# Nanobody recognition of a DUF2249 domain-containing protein

The target is a bacterial DUF2249 domain-containing protein.

Target sequence: MSARDQAAVVVDARQMEPPEPFVKTMEGLDELKDGEKLLLMLYREPHPLYRTLALNGYTYRASTEPDGTVEILIWKAV

Starting nanobody (each chain is numbered sequentially): QVQLVESGGGLVQPGRSLRLSCAASGYSIRYAYLAWYRQAPGKQRELVASIFPFGSTNYADSVKGRFTISRDNGKNTVYLQMNSLKPEDTAVYYCNVFDSPYWGQGTQVTVSS

Computed backbone of the complex, before any changes:
Amino acid sequence: MSARDQAAVVVDARQMEPPEPFVKTMEGLDELKDGEKLLLMLYREPHPLYRTLALNGYTYRASTEPDGTVEILIWKAV
Amino acid sequence: QVQLVESGGGLVQPGRSLRLSCAASGYSIRYAYLAWYRQAPGKQRELVASIFPFGSTNYADSVKGRFTISRDNGKNTVYLQMNSLKPEDTAVYYCNVFDSPYWGQGTQVTVSS
């Protein structure tokens, strides 16, 4: 099952300029319902975001596609 | 397109207080990671305080207990409350949103007797 099939919210940040990727991700996370996941797509590892996720009780799984897209599946830790 | 305008600086005596404002336009600050920085003449710009979405804050050791960062999403504004000001706090204060390369003019804070 692909990350895209698991996500209730998709944030495609590959064409976004700073600070929009972070802002849109946080907005999407605030909208998640219990058990739902968010998919973030961008072209680089967003290391500062990972710290924010940990501080706010989120977990994530990151992978890189052959075309260079970093896919980050994010959900509320139980 | 994102604009941040700092205000509220001035000349004050040691021990007094100032409240800085950072008004944002072009997008909502509700989900932004915002921070205050300062730069004294001849020194590097340093982080003073930051506020994450959902409320977590961080402070430089030199200002802990004296400065408080806060946000008002309804006014699209971030604040820095500066109490017990010292001459060492003299600097231009800037606010910035994470991941943005664009800086405002800043607001001068001068603490002098």

All structures and binding effects described here are computed predictions, and none has been measured.

## 1. Y31V+F54H

With the starting nanobody as the template, Y31V+F54H has a strongly negative predicted effect. Binder Tyr31 in CDR1 lies against target Val23, Met26, Glu27 and Asp30, hydrogen bonding to the last, while Phe54 in CDR2 also covers Met26 and Asp30. The variant cannot be placed reliably, perhaps because valine and histidine offer this helix less nonpolar surface.

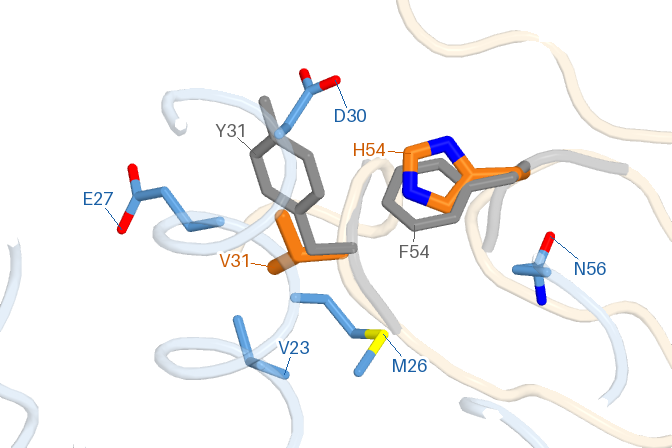
Y31V+F54H laid onto the template's pose, with old side chains gray, new ones orange, and target Val23, Met26, Glu27 and Asp30 blue. Here and below, any dashes link polar atoms that lie close in one sampled model; the discussion ignores those that don't recur across predictions.

## 2. Y31F+A32V+N58Y+D99W

The predicted effect of Y31F+A32V+N58Y+D99W is sharply negative. In the template, binder Ala32 grazes target Phe22 and Val23, Asp99 in CDR3 meets target Pro18, and Asn58 in CDR2 has no steady partner. Phenylalanine at binder position 31 lacks the hydroxyl for bonding to target Asp30, and the other mutations add bulk. Either could explain why no dependable complex emerges.

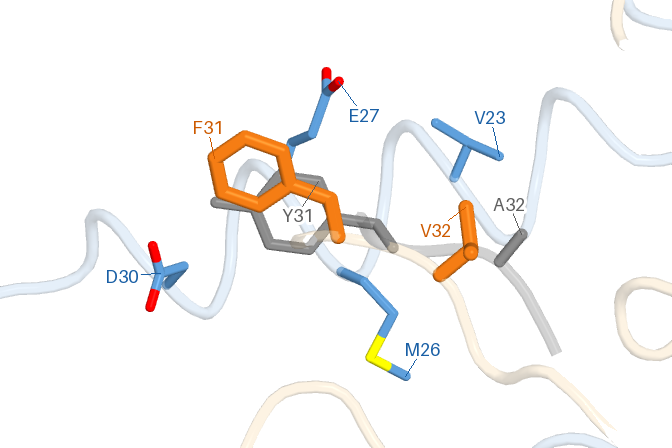
Y31F+A32V beside target Val23, Met26, Glu27 and Asp30.

## 3. S28T+Y33L+N58E+F98Y

For S28T+Y33L+N58E+F98Y the predicted effect is positive, and the variant becomes the template. Binder Glu58 forms a salt bridge with target Arg51, which neutral asparagine could not do. Leu33 in CDR1 keeps the tyrosine's contact with target Phe22, while Tyr98 in CDR3 retains target Pro48 but gives up Phe22. Binder position 28 makes no lasting contact either way. The charge pair is a plausible source of the gain, though it is not tested alone.

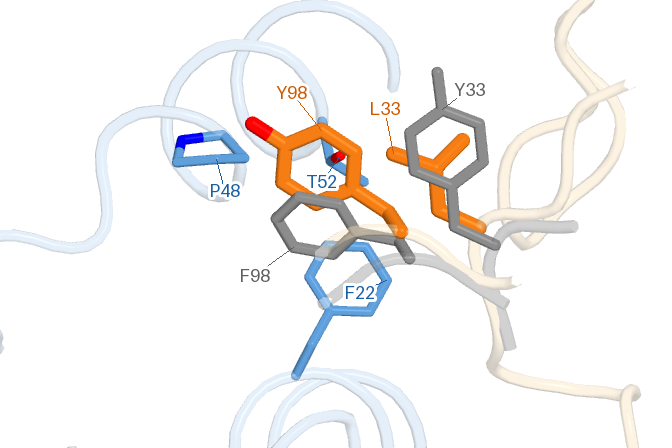
Y33L+F98Y with target Phe22, Pro48 and Thr52.

## 4. L33Y+P53V+E58Y+Y98G

L33Y+P53V+E58Y+Y98G is predicted to have a large negative effect. Binder Pro53 in CDR2 nestles against target Phe22, Met26 and Thr52, and valine may alter both that fit and the loop's shape. The variant also lacks the charge that paired with target Arg51 and the ring that met Pro48. Its position on the target is uncertain.

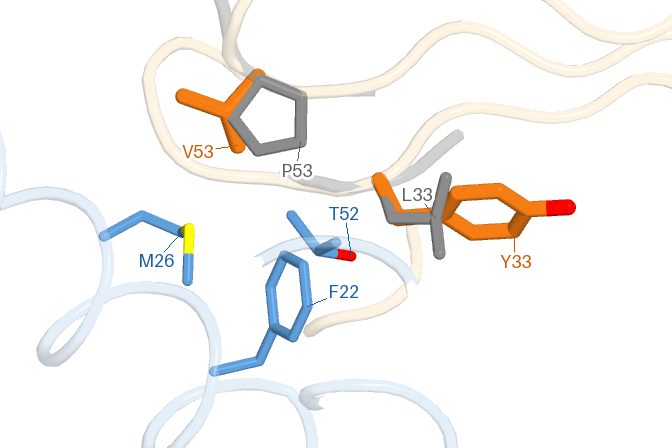
L33Y+P53V laid onto the template's pose, near target Phe22, Met26 and Thr52.

## 5. Y31R+L33G

A strongly negative predicted effect follows from Y31R+L33G. Arginine might seem to suit target Glu27 and Asp30, but its flexible chain is a doubtful substitute for the flat ring of binder Tyr31. Glycine also removes the side chain that rested on target Phe22. No convincing binding arrangement remains.

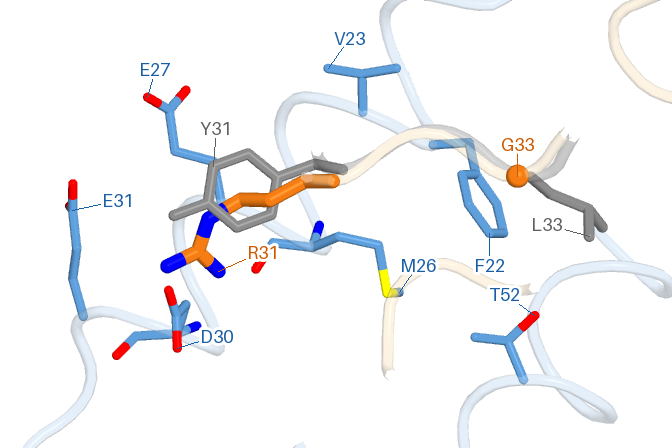
Y31R+L33G superimposed on the template's pose, with target Phe22, Met26, Glu27 and Asp30.

## 6. L33S+P53H

With L33S+P53H, the predicted effect is heavily negative. Binder Leu33 and Pro53 both contact target Phe22 in the template, whereas the variant has no well-defined placement. A small polar serine and a larger polar histidine may match this mostly nonpolar patch poorly.

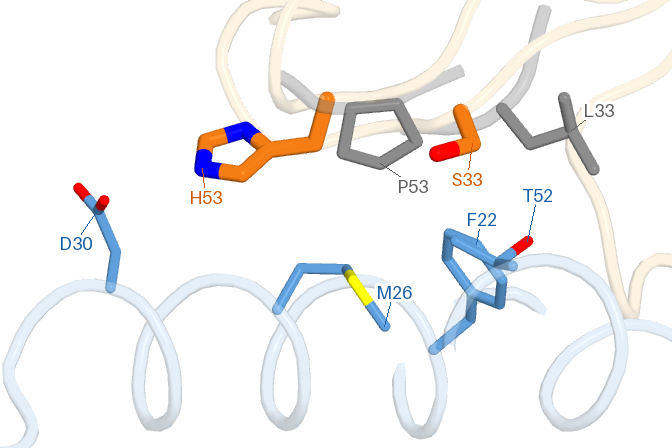
L33S+P53H near target Phe22, Met26, Asp30 and Thr52.

## 7. L33M+P53L

L33M+P53L gives a strongly negative predicted effect. Both new side chains are hydrophobic, yet the binder's packing around target Phe22 and Met26 gives way to an uncertain model. Nonpolar character alone appears insufficient, and proline's compact ring or its restraint of the backbone may matter.

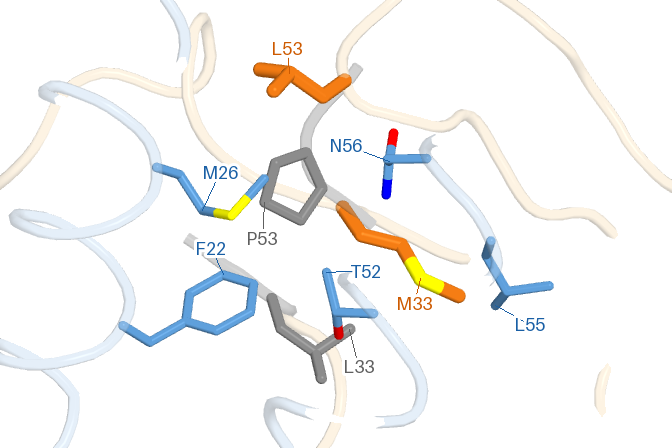
L33M+P53L with target Phe22, Met26, Thr52 and Leu55.

## 8. Y31V+F52H+S56T+E58I

The prediction for Y31V+F52H+S56T+E58I is a large negative effect. In the template's CDR2, Phe52 lies against target Arg51, Thr52 and Leu55, and Ser56 brushes Leu55. The mutations make binder position 52 more polar, add a methyl group at 56, and remove both the Tyr31 ring and the Glu58 charge. Without a reliable complex, the loss cannot be apportioned.

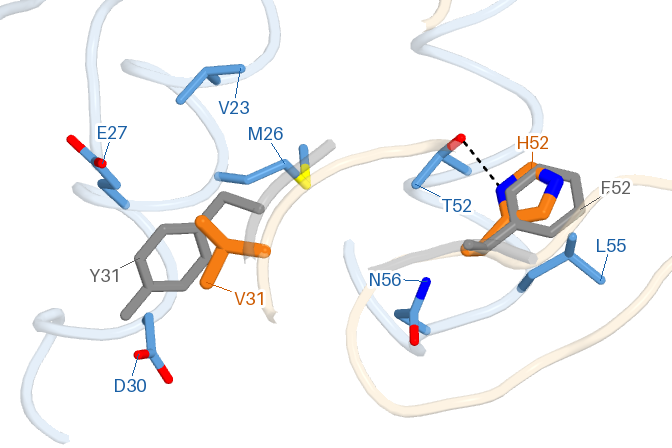
Y31V+F52H with target Met26, Asp30, Thr52 and Leu55.

## 9. L33Q+Y98F

L33Q+Y98F has a positive predicted effect and is carried forward as the template. Binder Gln33 still rests on target Phe22, so this position can accept a polar group. The restored Phe98 only skims target Pro19, where tyrosine had packed against Pro48. Elsewhere, binder Tyr27 gains a hydrogen bond to target Glu20, and binder Ser100 settles against Pro19. The benefit may therefore come from a small shift in how the loops sit.

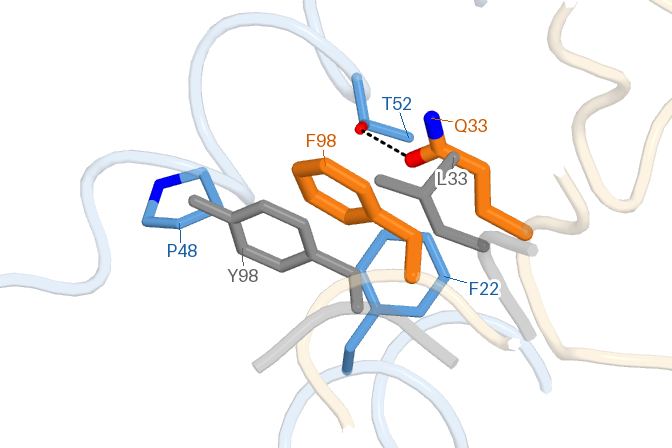
L33Q+Y98F beside target Phe22, Pro48 and Thr52.

## 10. Q33Y+P53V

For Q33Y+P53V, the predicted effect is sharply negative. The template holds target Phe22 with Gln33 and Pro53, the proline also reaching Met26, but the variant finds no dependable orientation. Because Tyr33 packed against Phe22 in the starting nanobody, suspicion falls mainly on the loss of proline.

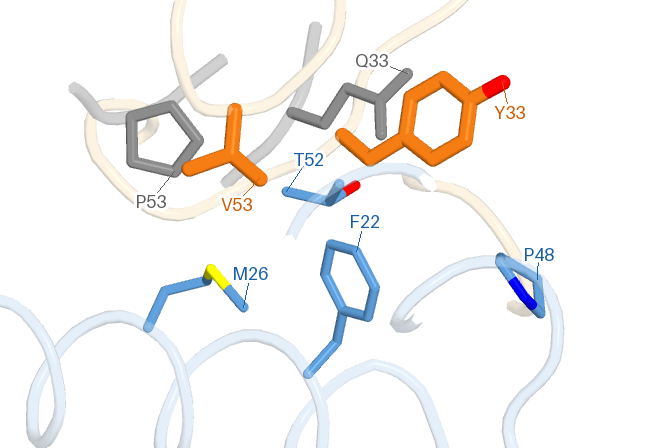
Q33Y+P53V near target Phe22, Met26, Pro48 and Thr52.

## 11. L34M+S56N

The predicted effect of L34M+S56N is positive, making this variant the template. Where serine made only glancing contact, binder Asn56 packs against target Leu55 and hydrogen bonds to the target's own Asn56. The longer amide side chain probably spans a gap that serine could not. Binder Phe52 meanwhile loses its packing on target Thr52. Met34 in CDR1, like the leucine before it, has no steady target contact, though it could act indirectly.

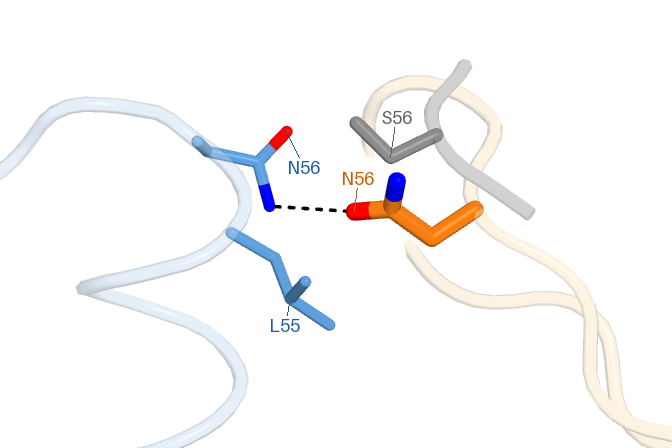
Binder mutation S56N with target Leu55 and Asn56.

## 12. Y31N+F54I

Y31N+F54I produces a strongly negative predicted effect. Binder Tyr31 and Phe54 jointly cover target Met26 and Asp30, with Phe54 also reaching target Asn56. Asparagine can still hydrogen bond and isoleucine is still hydrophobic, but no trustworthy complex is modelled, suggesting that broad aromatic surface matters here.

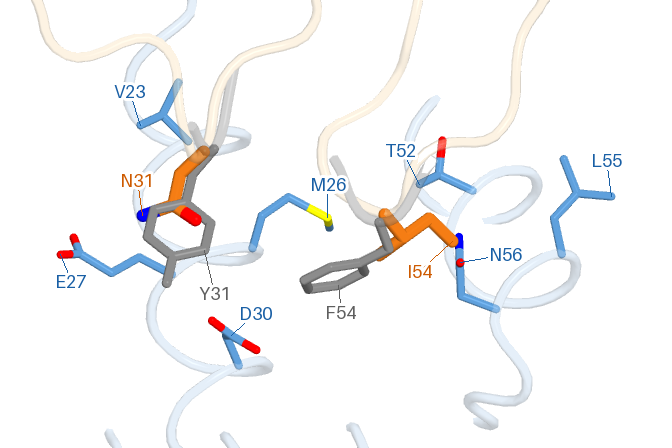
Y31N+F54I laid onto the template's pose, with target Val23, Met26, Asp30 and Asn56.

## 13. N56G+E58N

A large negative effect is predicted for N56G+E58N. Neither new residue holds a steady contact, so the binder loses its packing on target Leu55, its hydrogen bond to target Asn56 and its salt bridge to Arg51. Binder Gln33 and Phe52 regain packing on target Phe22 and Thr52, respectively, without making up the difference. This supports a joint role for the two CDR2 side chains.

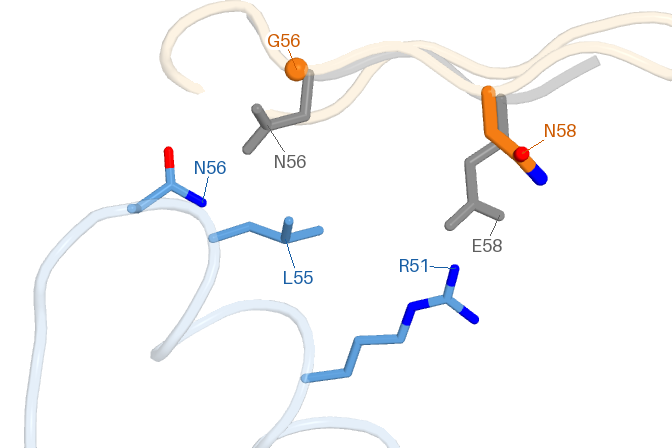
N56G+E58N beside target Arg51, Leu55 and Asn56.

## 14. Y31K+D99I

With Y31K+D99I the predicted effect is heavily negative. Binder Asp99 only brushes target Pro18 and Pro19, so the extensive contacts of Tyr31 seem the likelier loss, although the variant's placement is too uncertain to tell. As with arginine, a positive charge near target Glu27 and Asp30 does not rescue the design.

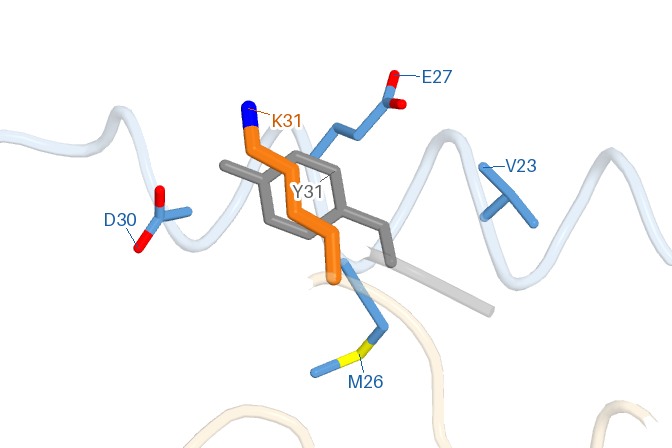
Y31K with target Val23, Met26, Glu27 and Asp30.

## 15. F52M+F98Q

F52M+F98Q carries a strongly negative predicted effect. Binder Met52 packs against target Leu55, where phenylalanine lightly touched Phe22 and Thr52. Binder Gln98 skims target Pro19 as its predecessor did, and Gln33 gains packing on target Phe22. These contacts do not explain the loss; the aromatic rings may help support the binder's own loops.

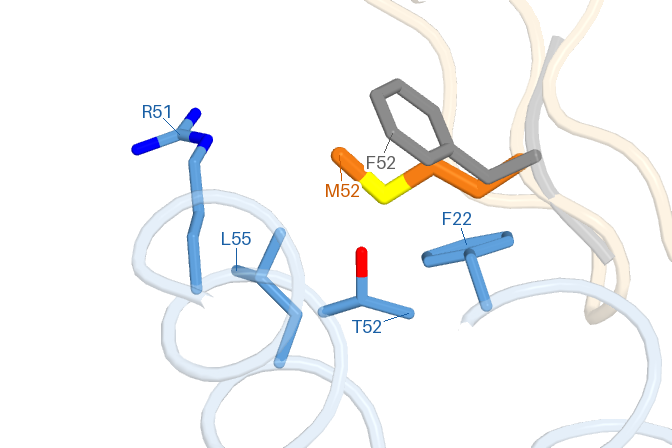
F52M near target Phe22, Arg51, Thr52 and Leu55.

## 16. D99Q+S100N

The predicted effect of D99Q+S100N is sharply negative. In CDR3, Gln99 extends its faint contacts from target Pro18 and Pro19 to Phe22 and Pro48, while Asn100 loosens the packing on Pro19. Binder Gln33 and Phe52 gain packing, but Tyr27 loses its hydrogen bond to target Glu20, and binder Asn56 loses its hold on target Leu55 and Asn56. The larger side chains may shift the whole binder at the cost of distant interactions.

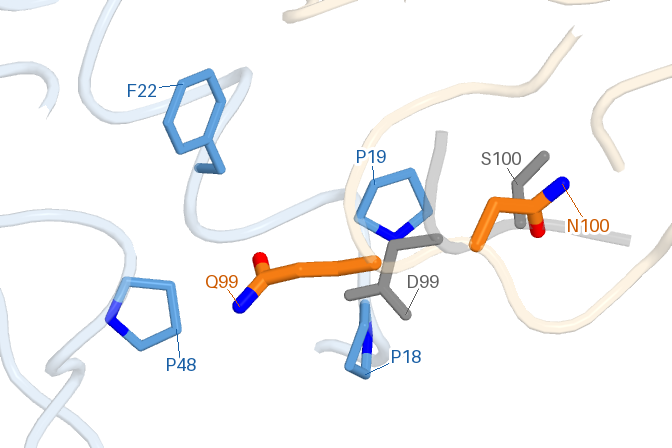
D99Q+S100N with target Pro18, Pro19, Phe22 and Pro48.

## 17. N56Y+V97K

N56Y+V97K is predicted to have a large negative effect. A bulky ring replaces the binder amide that fitted target Leu55 and Asn56, and a charge enters CDR3 where Val97 grazed nonpolar target Pro19. Either mismatch could account for the lack of a settled complex.

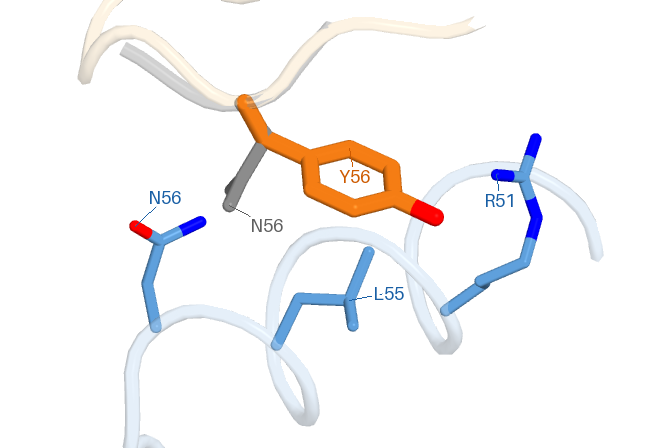
N56Y superimposed on the template's pose, beside target Arg51, Leu55 and Asn56.

## 18. F54K+E58W

For F54K+E58W, the prediction is a strongly negative effect. Lysine could in principle pair with target Asp30, but it replaces the ring that covered Met26, Asp30 and Asn56 of the target. Tryptophan cannot keep the salt bridge to target Arg51. Both losses may contribute to the variant's uncertain placement.

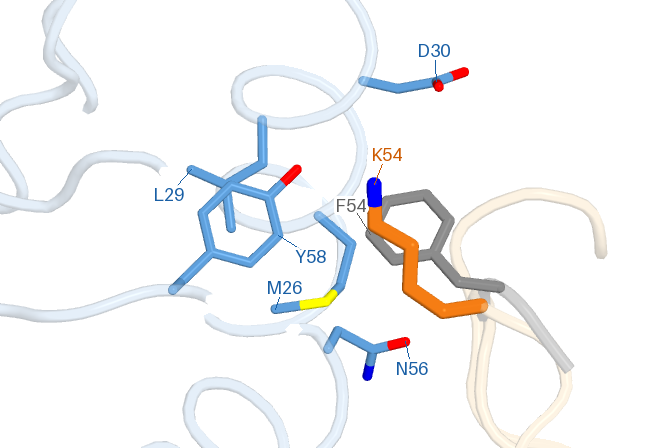
F54K laid onto the template's pose, with target Met26, Leu29, Asp30 and Asn56.

## The resulting design and what the target wants

The best design is the template from trial 11, which carries S28T+Y33Q+L34M+S56N+N58E. Relative to the starting nanobody, the combined predicted effect is strongly positive, and the interface is modelled with confidence.

Final sequence: QVQLVESGGGLVQPGRSLRLSCAASGYTIRYAQMAWYRQAPGKQRELVASIFPFGNTEYADSVKGRFTISRDNGKNTVYLQMNSLKPEDTAVYYCNVFDSPYWGQGTQVTVSS

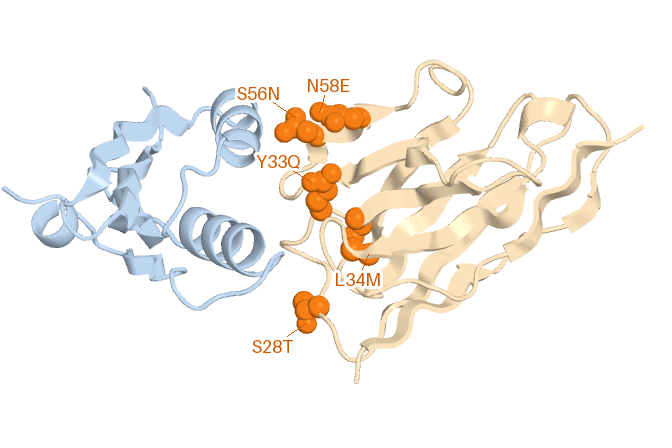
The final complex, with the target pale blue, the binder pale orange and side chains that differ from the start as orange spheres.

The predictions favor a core of rings against the target helix running from Glu20 to Asp30. Binder Tyr31 supplies a broad face and a hydrogen bond to Asp30, Phe54 covers Met26 and Asp30, and compact Pro53 fits against Phe22 and Met26. Every variant that replaces one of these three fares far worse, although each also carries other mutations.

Around this core, they favor well-matched polar side chains: glutamate at binder position 58 for target Arg51, asparagine at 56 for target Leu55 and Asn56, tyrosine at 27 for target Glu20, and a small serine at 100 against target Pro19. There is some latitude at binder position 33, where leucine and glutamine both appear in improved designs, and at 98, where phenylalanine and tyrosine do.

The predictions disfavor trading the core rings for aliphatic, polar or positively charged side chains, even beside the target's acidic residues. They also argue against removing the amide at binder position 56 together with the charge at 58, stripping the rings from both 52 and 98, or enlarging 99 and 100 together, where added light contacts come with the loss of hydrogen bonds elsewhere.